# Side-chain swaps in a minibinder against ThiS

The binder covers a patch of strands and loops on the thiamine biosynthesis protein ThiS from Chloroflexota, where aliphatic side chains are bordered by polar and charged ones. Two helices of the 92-residue minibinder lie across this surface.

Target sequence, possibly a single domain: MKVIIRNPNREIFEMPGEVNVETLLKDLDFNPEQVLVIRENELLTRDIVIGDNDTVEILRAISGGTYEM

Starting binder: EEDRDRRDREDRERRERRELEERIEERIRQTRADLEILRRLFRKLEEMAERGKISPEEFRQFMHIILKNYNSLERQERFLEGELEELEERER

Predicted starting complex, target first:
Amino acid sequence: MKVIIRNPNREIFEMPGEVNVETLLKDLDFNPEQVLVIRENELLTRDIVIGDNDTVEILRAISGGTYEM
Amino acid sequence: EEDRDRRDREDRERRERRELEERIEERIRQTRADLEILRRLFRKLEEMAERGKISPEEFRQFMHIILKNYNSLERQERFLEGELEELEERER
């Protein structure tokens, strides 16, 4: 799968697919309660499986109003 | 020679100010793009809830993340717009 992290800094990388959202977030050390995972403009719930050919975006909950000034 | 040094300093300062303005303008554009993404996600989250595709707890969690980011980015946009306006006033 192709993974795009949009915030705080944009990162793009690839990982093996056929994992659900919960497993993906654990592997990346994200708290599932603080992130959104998006595929093709759809919000994915924790149980949704992401395939090898999928592209997903991750948005994190960010406190504070200023991204790195 | 002293007049040349003053002109060189003034030219450098003008260039640096323009570069700062361009950075702020780019950050405003990026902030606005992210706000638009969050508006789309808000509409999508509501649609998912209406169709029963998410639990009430999932809805609350996703809504919290969306609103927190939206509020932070709105404040950032206003701050950046104020910074740019101040720089433009100095040029007048």
């Amino acid at each position: 799968m192709k993974v795009i992290i949009r915030n705080p800094n944009r990162e793009i990388f690839e990982m093996p697919g056929e994992v659900n959202v919960e497993t993906l977030l654990k592997d990346l050390d994200f708290n599932p309660e603080q992130v959104l995972v998006i595929r093709e403009n759809e919000l994915l719930t924790r149980d949704i499986v992401i395939g090898d050919n999928d592209t997903v975006e991750i948005l994190r909950a960010i406190s504070g109003g200023t991204y790195e000034m | 020679e002293e007049d040349r040094d003053r002109r060189d300093r003034e030219d450098r300062e003008r260039r640096e100010r323009r570069e700062l303005e361009e950075r702020i303008e780019e950050r405003i554009r990026q902030t606005r793009a992210d706000l638009e993404i969050l508006r789309r996600l808000f509409r999508k989250l509501e649609e998912m809830a209406e169709r029963g595709k998410i639990s009430p707890e999932e809805f609350r969690q996703f809504m919290h993340i969306i609103l927190k980011n939206y509020n932070s980015l709105e404040r950032q946009e206003r701050f950046l717009e104020g910074e740019l306006e101040e720089l433009e006033e100095r040029e007048r």

Initially, helix 1 meets target R6, I38, E42 and L43, while helix 2 meets target Q34 to L36, T45, R60 and A61. All structures and binding effects here are computed, not measured. Each step applies swaps to the template, the best design so far. Residues belong to the binder unless marked as the target's.

## Step 1: I37M

I37, on helix 1, rests against target R6. Should the binder carry I37M, its predicted affinity rises, and the swap is kept. M37 retains that contact, and N69 gains one with target L59. A flexible, unbranched chain may let the helices settle better.

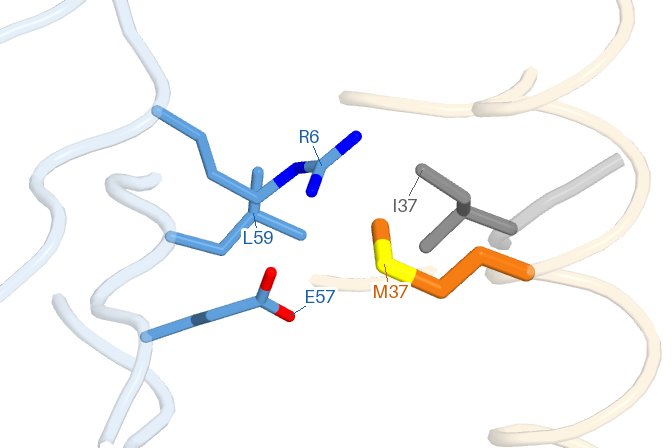
I37M near target R6, E57 and L59, with the old side chain gray, the new one orange and target residues blue. Dashes in these pictures mark polar contacts in a single prediction; the text goes by what most predictions agree on, which may be fewer bonds.

## Step 2: K44N and M48Q

On helix 1, K44 touches target E42 and M48 touches target L43. The pair is classified as affinity-enhancing in the prediction and joins the template. Both new amides hydrogen-bond to the backbone of target L43, plausibly satisfying an exposed loop edge, though their contributions cannot be separated.

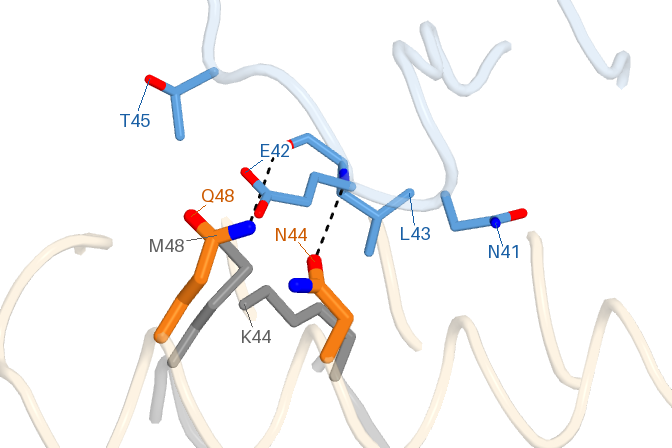
K44N and M48Q beside target N41, E42, L43 and T45.

## Step 3: N69F

N69, on helix 2, touches target L59 and hydrogen-bonds to target N7 and the target R60 backbone. Under N69F, the modelled interface becomes much weaker, and the template stands. The ring meets target L36 and L59 to A61, but both hydrogen bonds vanish, and F62 and I65 each lose a contact. It may fit poorly among these particular neighbours.

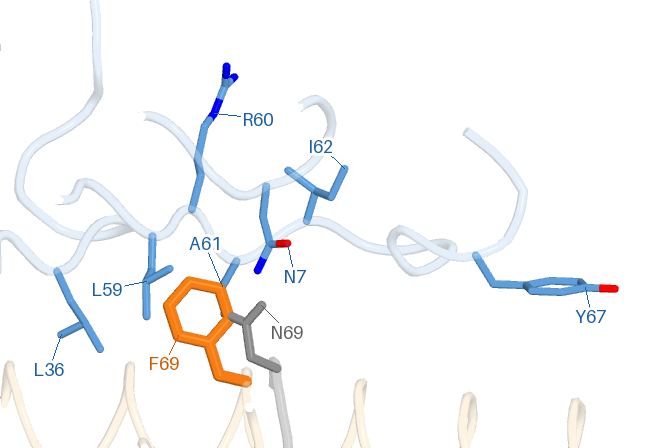
N69F among target N7, L36, L59, R60 and A61.

## Step 4: L73H

L73, on helix 2, has no stable target contact. With L73H in place, the target is predicted to be engaged about as well as by the template, which is retained. H73 only grazes target I62, probably too lightly to matter.

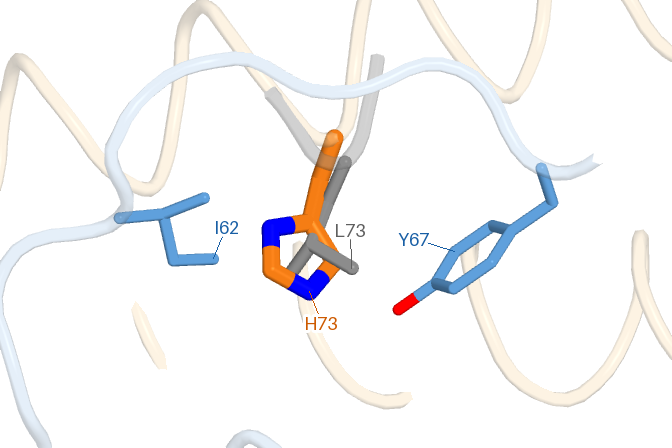
L73H near target I62 and Y67.

## Step 5: M37W and F62L

M37 contacts target R6, while F62 on helix 2 covers target L36, L43 and T45. Should the binder carry both swaps, its expected affinity falls, so neither is kept. W37 adds target I38 and L59, but L62 holds only target L36, and L41 and E58 lose contacts. Thinner packing around target L43 and T45 may outweigh the gains.

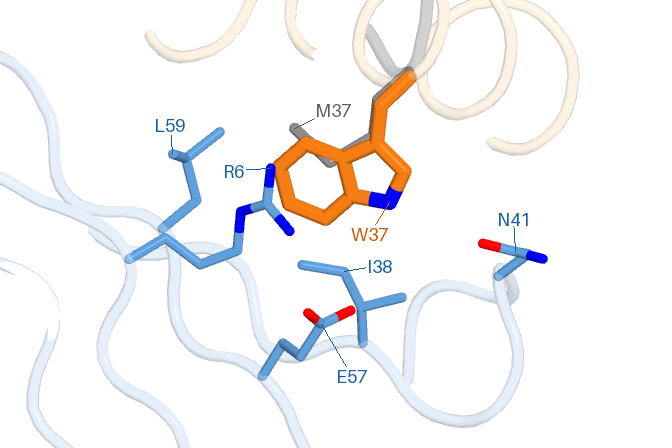
M37W among target R6, I38, N41, E57 and L59.

## Step 6: R27H, E58F, R75Q and Q76I

E58 lies against target T45, while R27, R75 and Q76 skim the target's C-terminal stretch. The computation classes this mutant as strongly affinity-reducing, and it is discarded. No reliable binding arrangement emerges, so contacts cannot explain the loss.

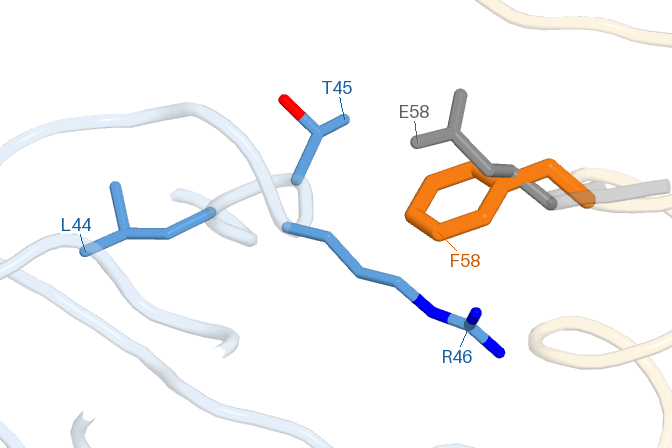
E58F near target L44, T45 and R46.

## Step 7: I65K and N69F

I65, on helix 2, sits against target Q34 to L36 and A61, and N69 bonds to target N7 and R60. Under the two swaps, the predicted interface becomes stronger, and both are adopted.

The binder shifts. K65 hydrogen-bonds to the backbone of target P32 and V35, and F69 spreads over target Q34 to L36 and L59 to A61. Helix 1 gains contacts with target I38 and L59 while loosening around target E42 and L43. Since N69F alone is unfavorable on the same template, lysine probably makes room for the ring, which takes over isoleucine's former contacts.

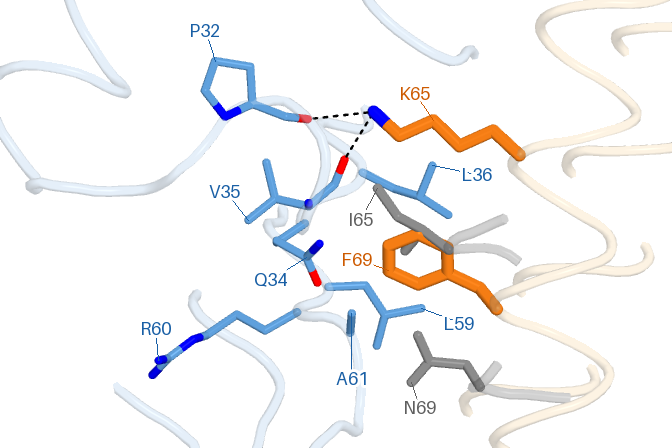
I65K and N69F with target P32, Q34 to L36 and L59 to A61.

## Step 8: Q30E and R40E

On helix 1, Q30 brushes target R6 and R40 hydrogen-bonds to target N41. With both glutamates in place, modelled engagement is worse than the template's, and they are dropped. E30 has no lasting contact, and E40 hardly reaches target N41. The lost bond or the added negative charge near an acidic target loop could contribute.

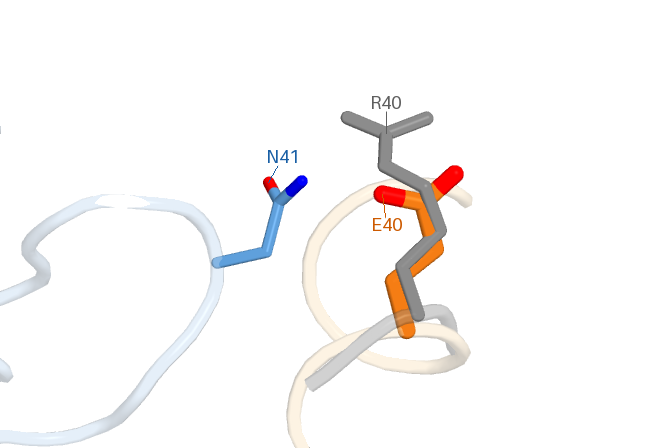
R40E beside target N41.

## Step 9: R40E and L73M

R40 bonds to target N41, and L73 now contacts target I62. Should the binder carry this pair, its predicted affinity holds roughly steady, leaving the template unchanged. E40 again loses the bond, while M73 adds target L59. Either the extra packing offsets the loss, or R40E costs little.

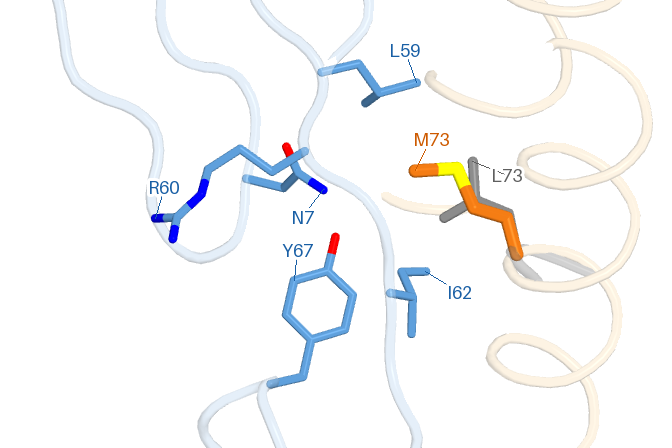
L73M near target N7, L59, R60, I62 and Y67.

## Step 10: N44R and Q76Y

N44 now bonds to the backbone of target N41, and Q76 on helix 2 leans on target I62. The mutant is computed to be affinity-neutral and is not retained. R44 trades the backbone bond for a salt bridge with target E42, apparently an even exchange, while Y76 stays on target I62.

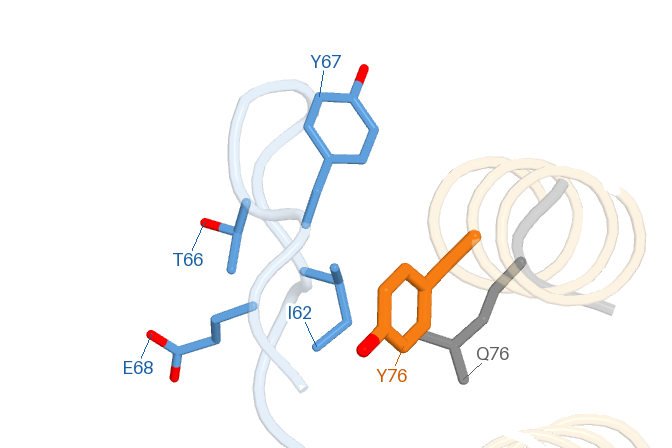
Q76Y near target I62, T66, Y67 and E68.

## Step 11: M37W, Q48R, K65W and L73I

M37 contacts target R6, I38 and L59, and Q48 grazes target E42. K65 bonds to target P32 and V35, and L73 touches target I62. Under these swaps, the predicted interface becomes far weaker, and all are rejected.

W37 hydrogen-bonds to target E57 and R48 pairs with target E42, but W65 loses lysine's backbone bonds and I73 makes only glancing contacts. Losing K65 is a plausible cause, although no swap is isolated.

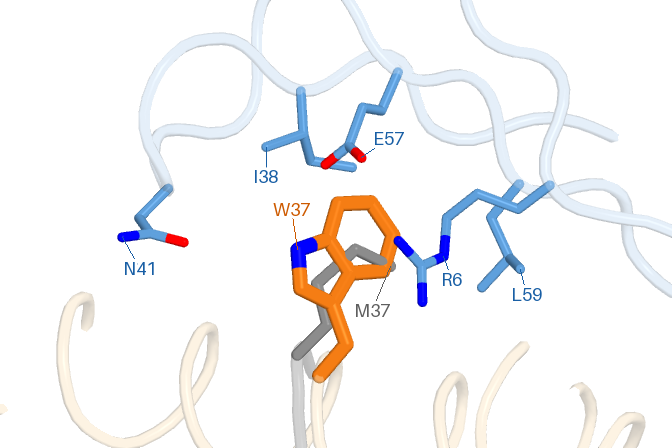
M37W with target R6, I38, N41, E57 and L59.

## Step 12: A33D

A33, on helix 1, lightly touches target R6. With A33D in place, expected engagement is about equal to the template's, and the swap is set aside. D33 remains marginal to target R6 and forms no salt bridge, which may explain why the complementary charge adds little.

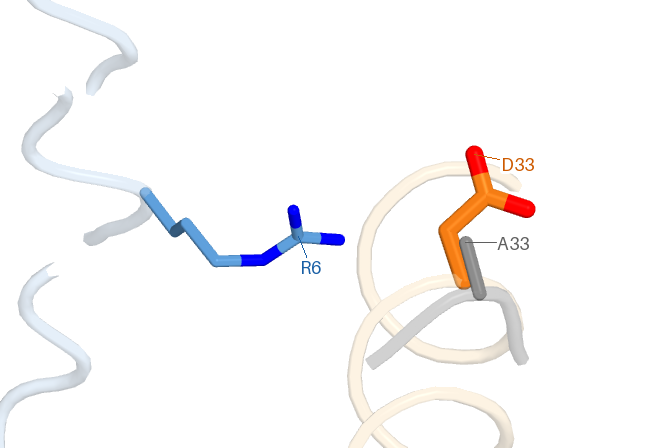
A33D beside target R6.

## Step 13: R27K, A33D, L73H and E83V

On helix 1, R27 skims target Y67 to M69 and A33 skims target R6. On helix 2, L73 contacts target I62 and E83 has no regular partner. Should the binder carry all four swaps, its computed affinity rises, and this becomes the template.

K27 hydrogen-bonds to the backbone of target P8, and H73 meets target L59 and I62, although N44 loses its backbone bond. D33 and V83 gain no contacts. K27 and H73 seem the likeliest contributors, but neither is tested alone on this template.

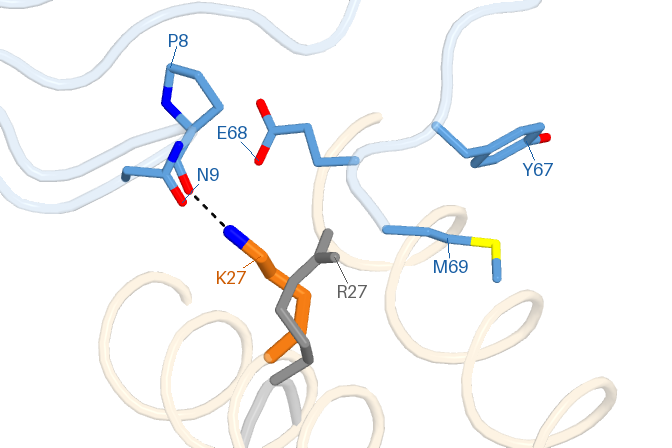
R27K near target P8, N9 and Y67 to M69.

## Step 14: K68R and S72Q

On helix 2, K68 lacks a consistent contact and S72 touches target I62. The predicted classification is affinity-neutral, so the template stays. R68 and Q72 bond to the backbone of target E33 and I62, respectively, and N44 regains its bond. These bonds may merely repay the cost of displacing water.

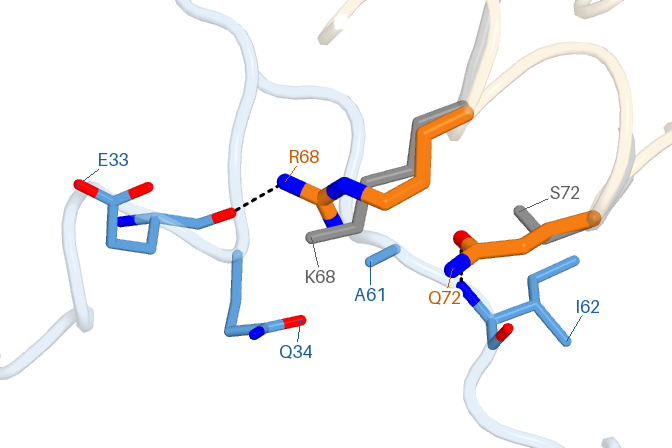
K68R and S72Q with target E33, Q34, A61 and I62.

## Step 15: M37W and Q76Y

M37 lies against target R6 and I38, and Q76 against target I62 and Y67. Under this pair, the modelled interface becomes weaker, and neither is kept. W37 adds target E57 and L59, while Y76 exchanges target Y67 for G65. The contacts do not clearly explain the decline.

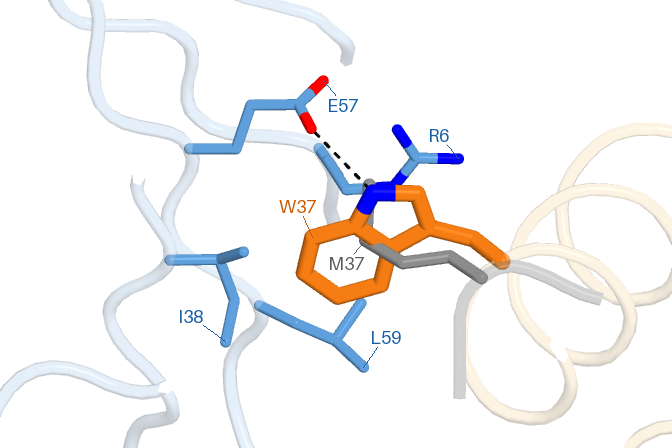
M37W against target R6, I38, E57 and L59.

## Step 16: K27Y, D33Y, L38V and Q76E

K27 bonds to target P8, D33 brushes target R6, L38 on helix 1 contacts target L59, and Q76 meets target I62 and Y67. With these swaps in place, predicted engagement is far worse, and the template stands.

Y33 settles against target R6, but Y27 loses the backbone bond, the shorter V38 scarcely reaches target L59, and E76 loses target Y67. These losses probably accumulate.

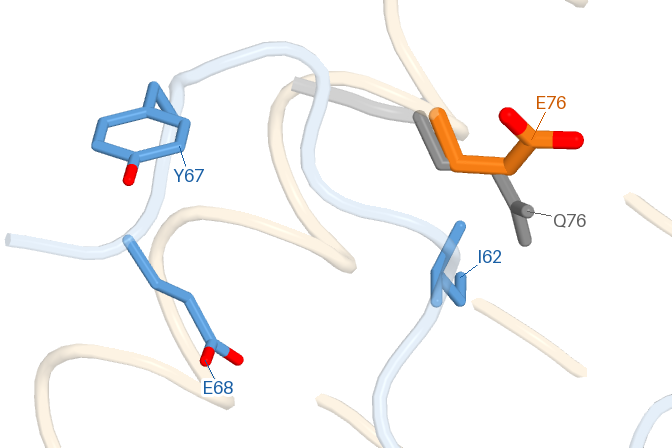
Q76E near target I62, Y67 and E68.

## Step 17: R40I and S72Q

R40 now only grazes target N41, and S72 touches target I62. Should the binder carry both swaps, its predicted affinity rises, and they are kept. I40 rests on target N41, and Q72 bonds to the target I62 backbone. D33, N44 and Q48 gain hydrogen bonds to target R6, N41 and L43, respectively. Because S72Q is neutral alongside K68R, R40I may make the difference, though it is never tested alone.

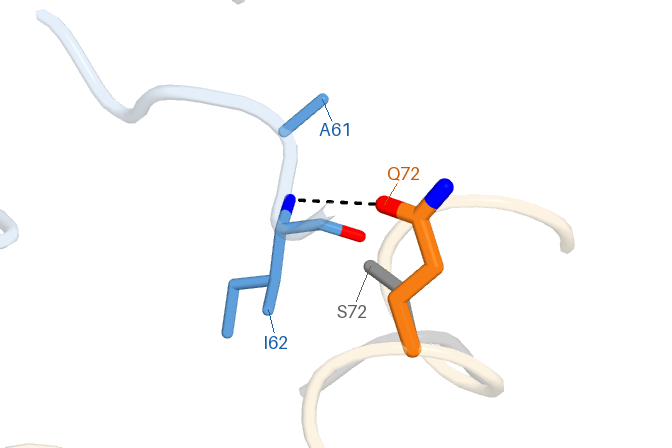
S72Q beside target A61 and I62.

## The final design

The design from step 17 is the best overall and is predicted to bind far better than the start, with a confidently modelled interface. It carries R27K, A33D, I37M, R40I, K44N, M48Q, I65K, N69F, S72Q, L73H and E83V.

Final binder: EEDRDRRDREDRERRERRELEERIEEKIRQTRDDLEMLRILFRNLEEQAERGKISPEEFRQFMHKILKFYNQHERQERFLEGVLEELEERER

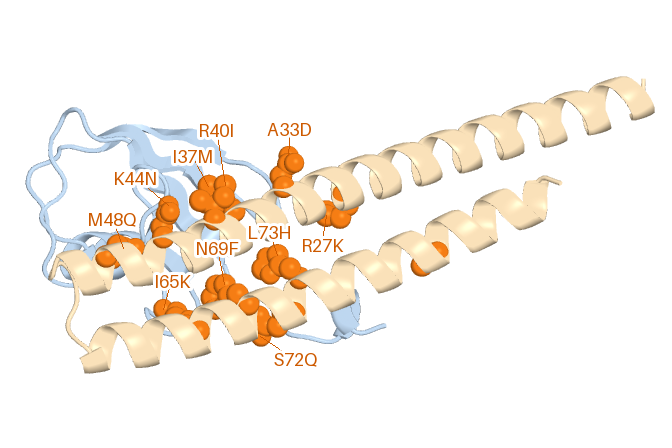
The final complex, with the target pale blue, the binder pale orange and side chains that differ from the start as orange spheres.

## What this target wants

The predictions favor a hydrophobic centre, with M37, L38, L41, F62, I66 and F69 covering target L36, I38, L43 and L59. Phenylalanine at 69 is favored only alongside lysine at 65, which reaches the target backbone.

Around this centre, they favor amines and amides that bond to target loop backbones (K27, N44, Q48 and Q72). I40 lies against target N41, and H73 and Q76 against target I62. Salt bridges join D34 to target R6, and R51 and K53 to target E42.

The predictions disfavor F69 beside I65, and every combination that includes W37, replaces K65, or shortens L38 or F62, although those swaps are never isolated. Extra contacts alone do not ensure better predicted binding.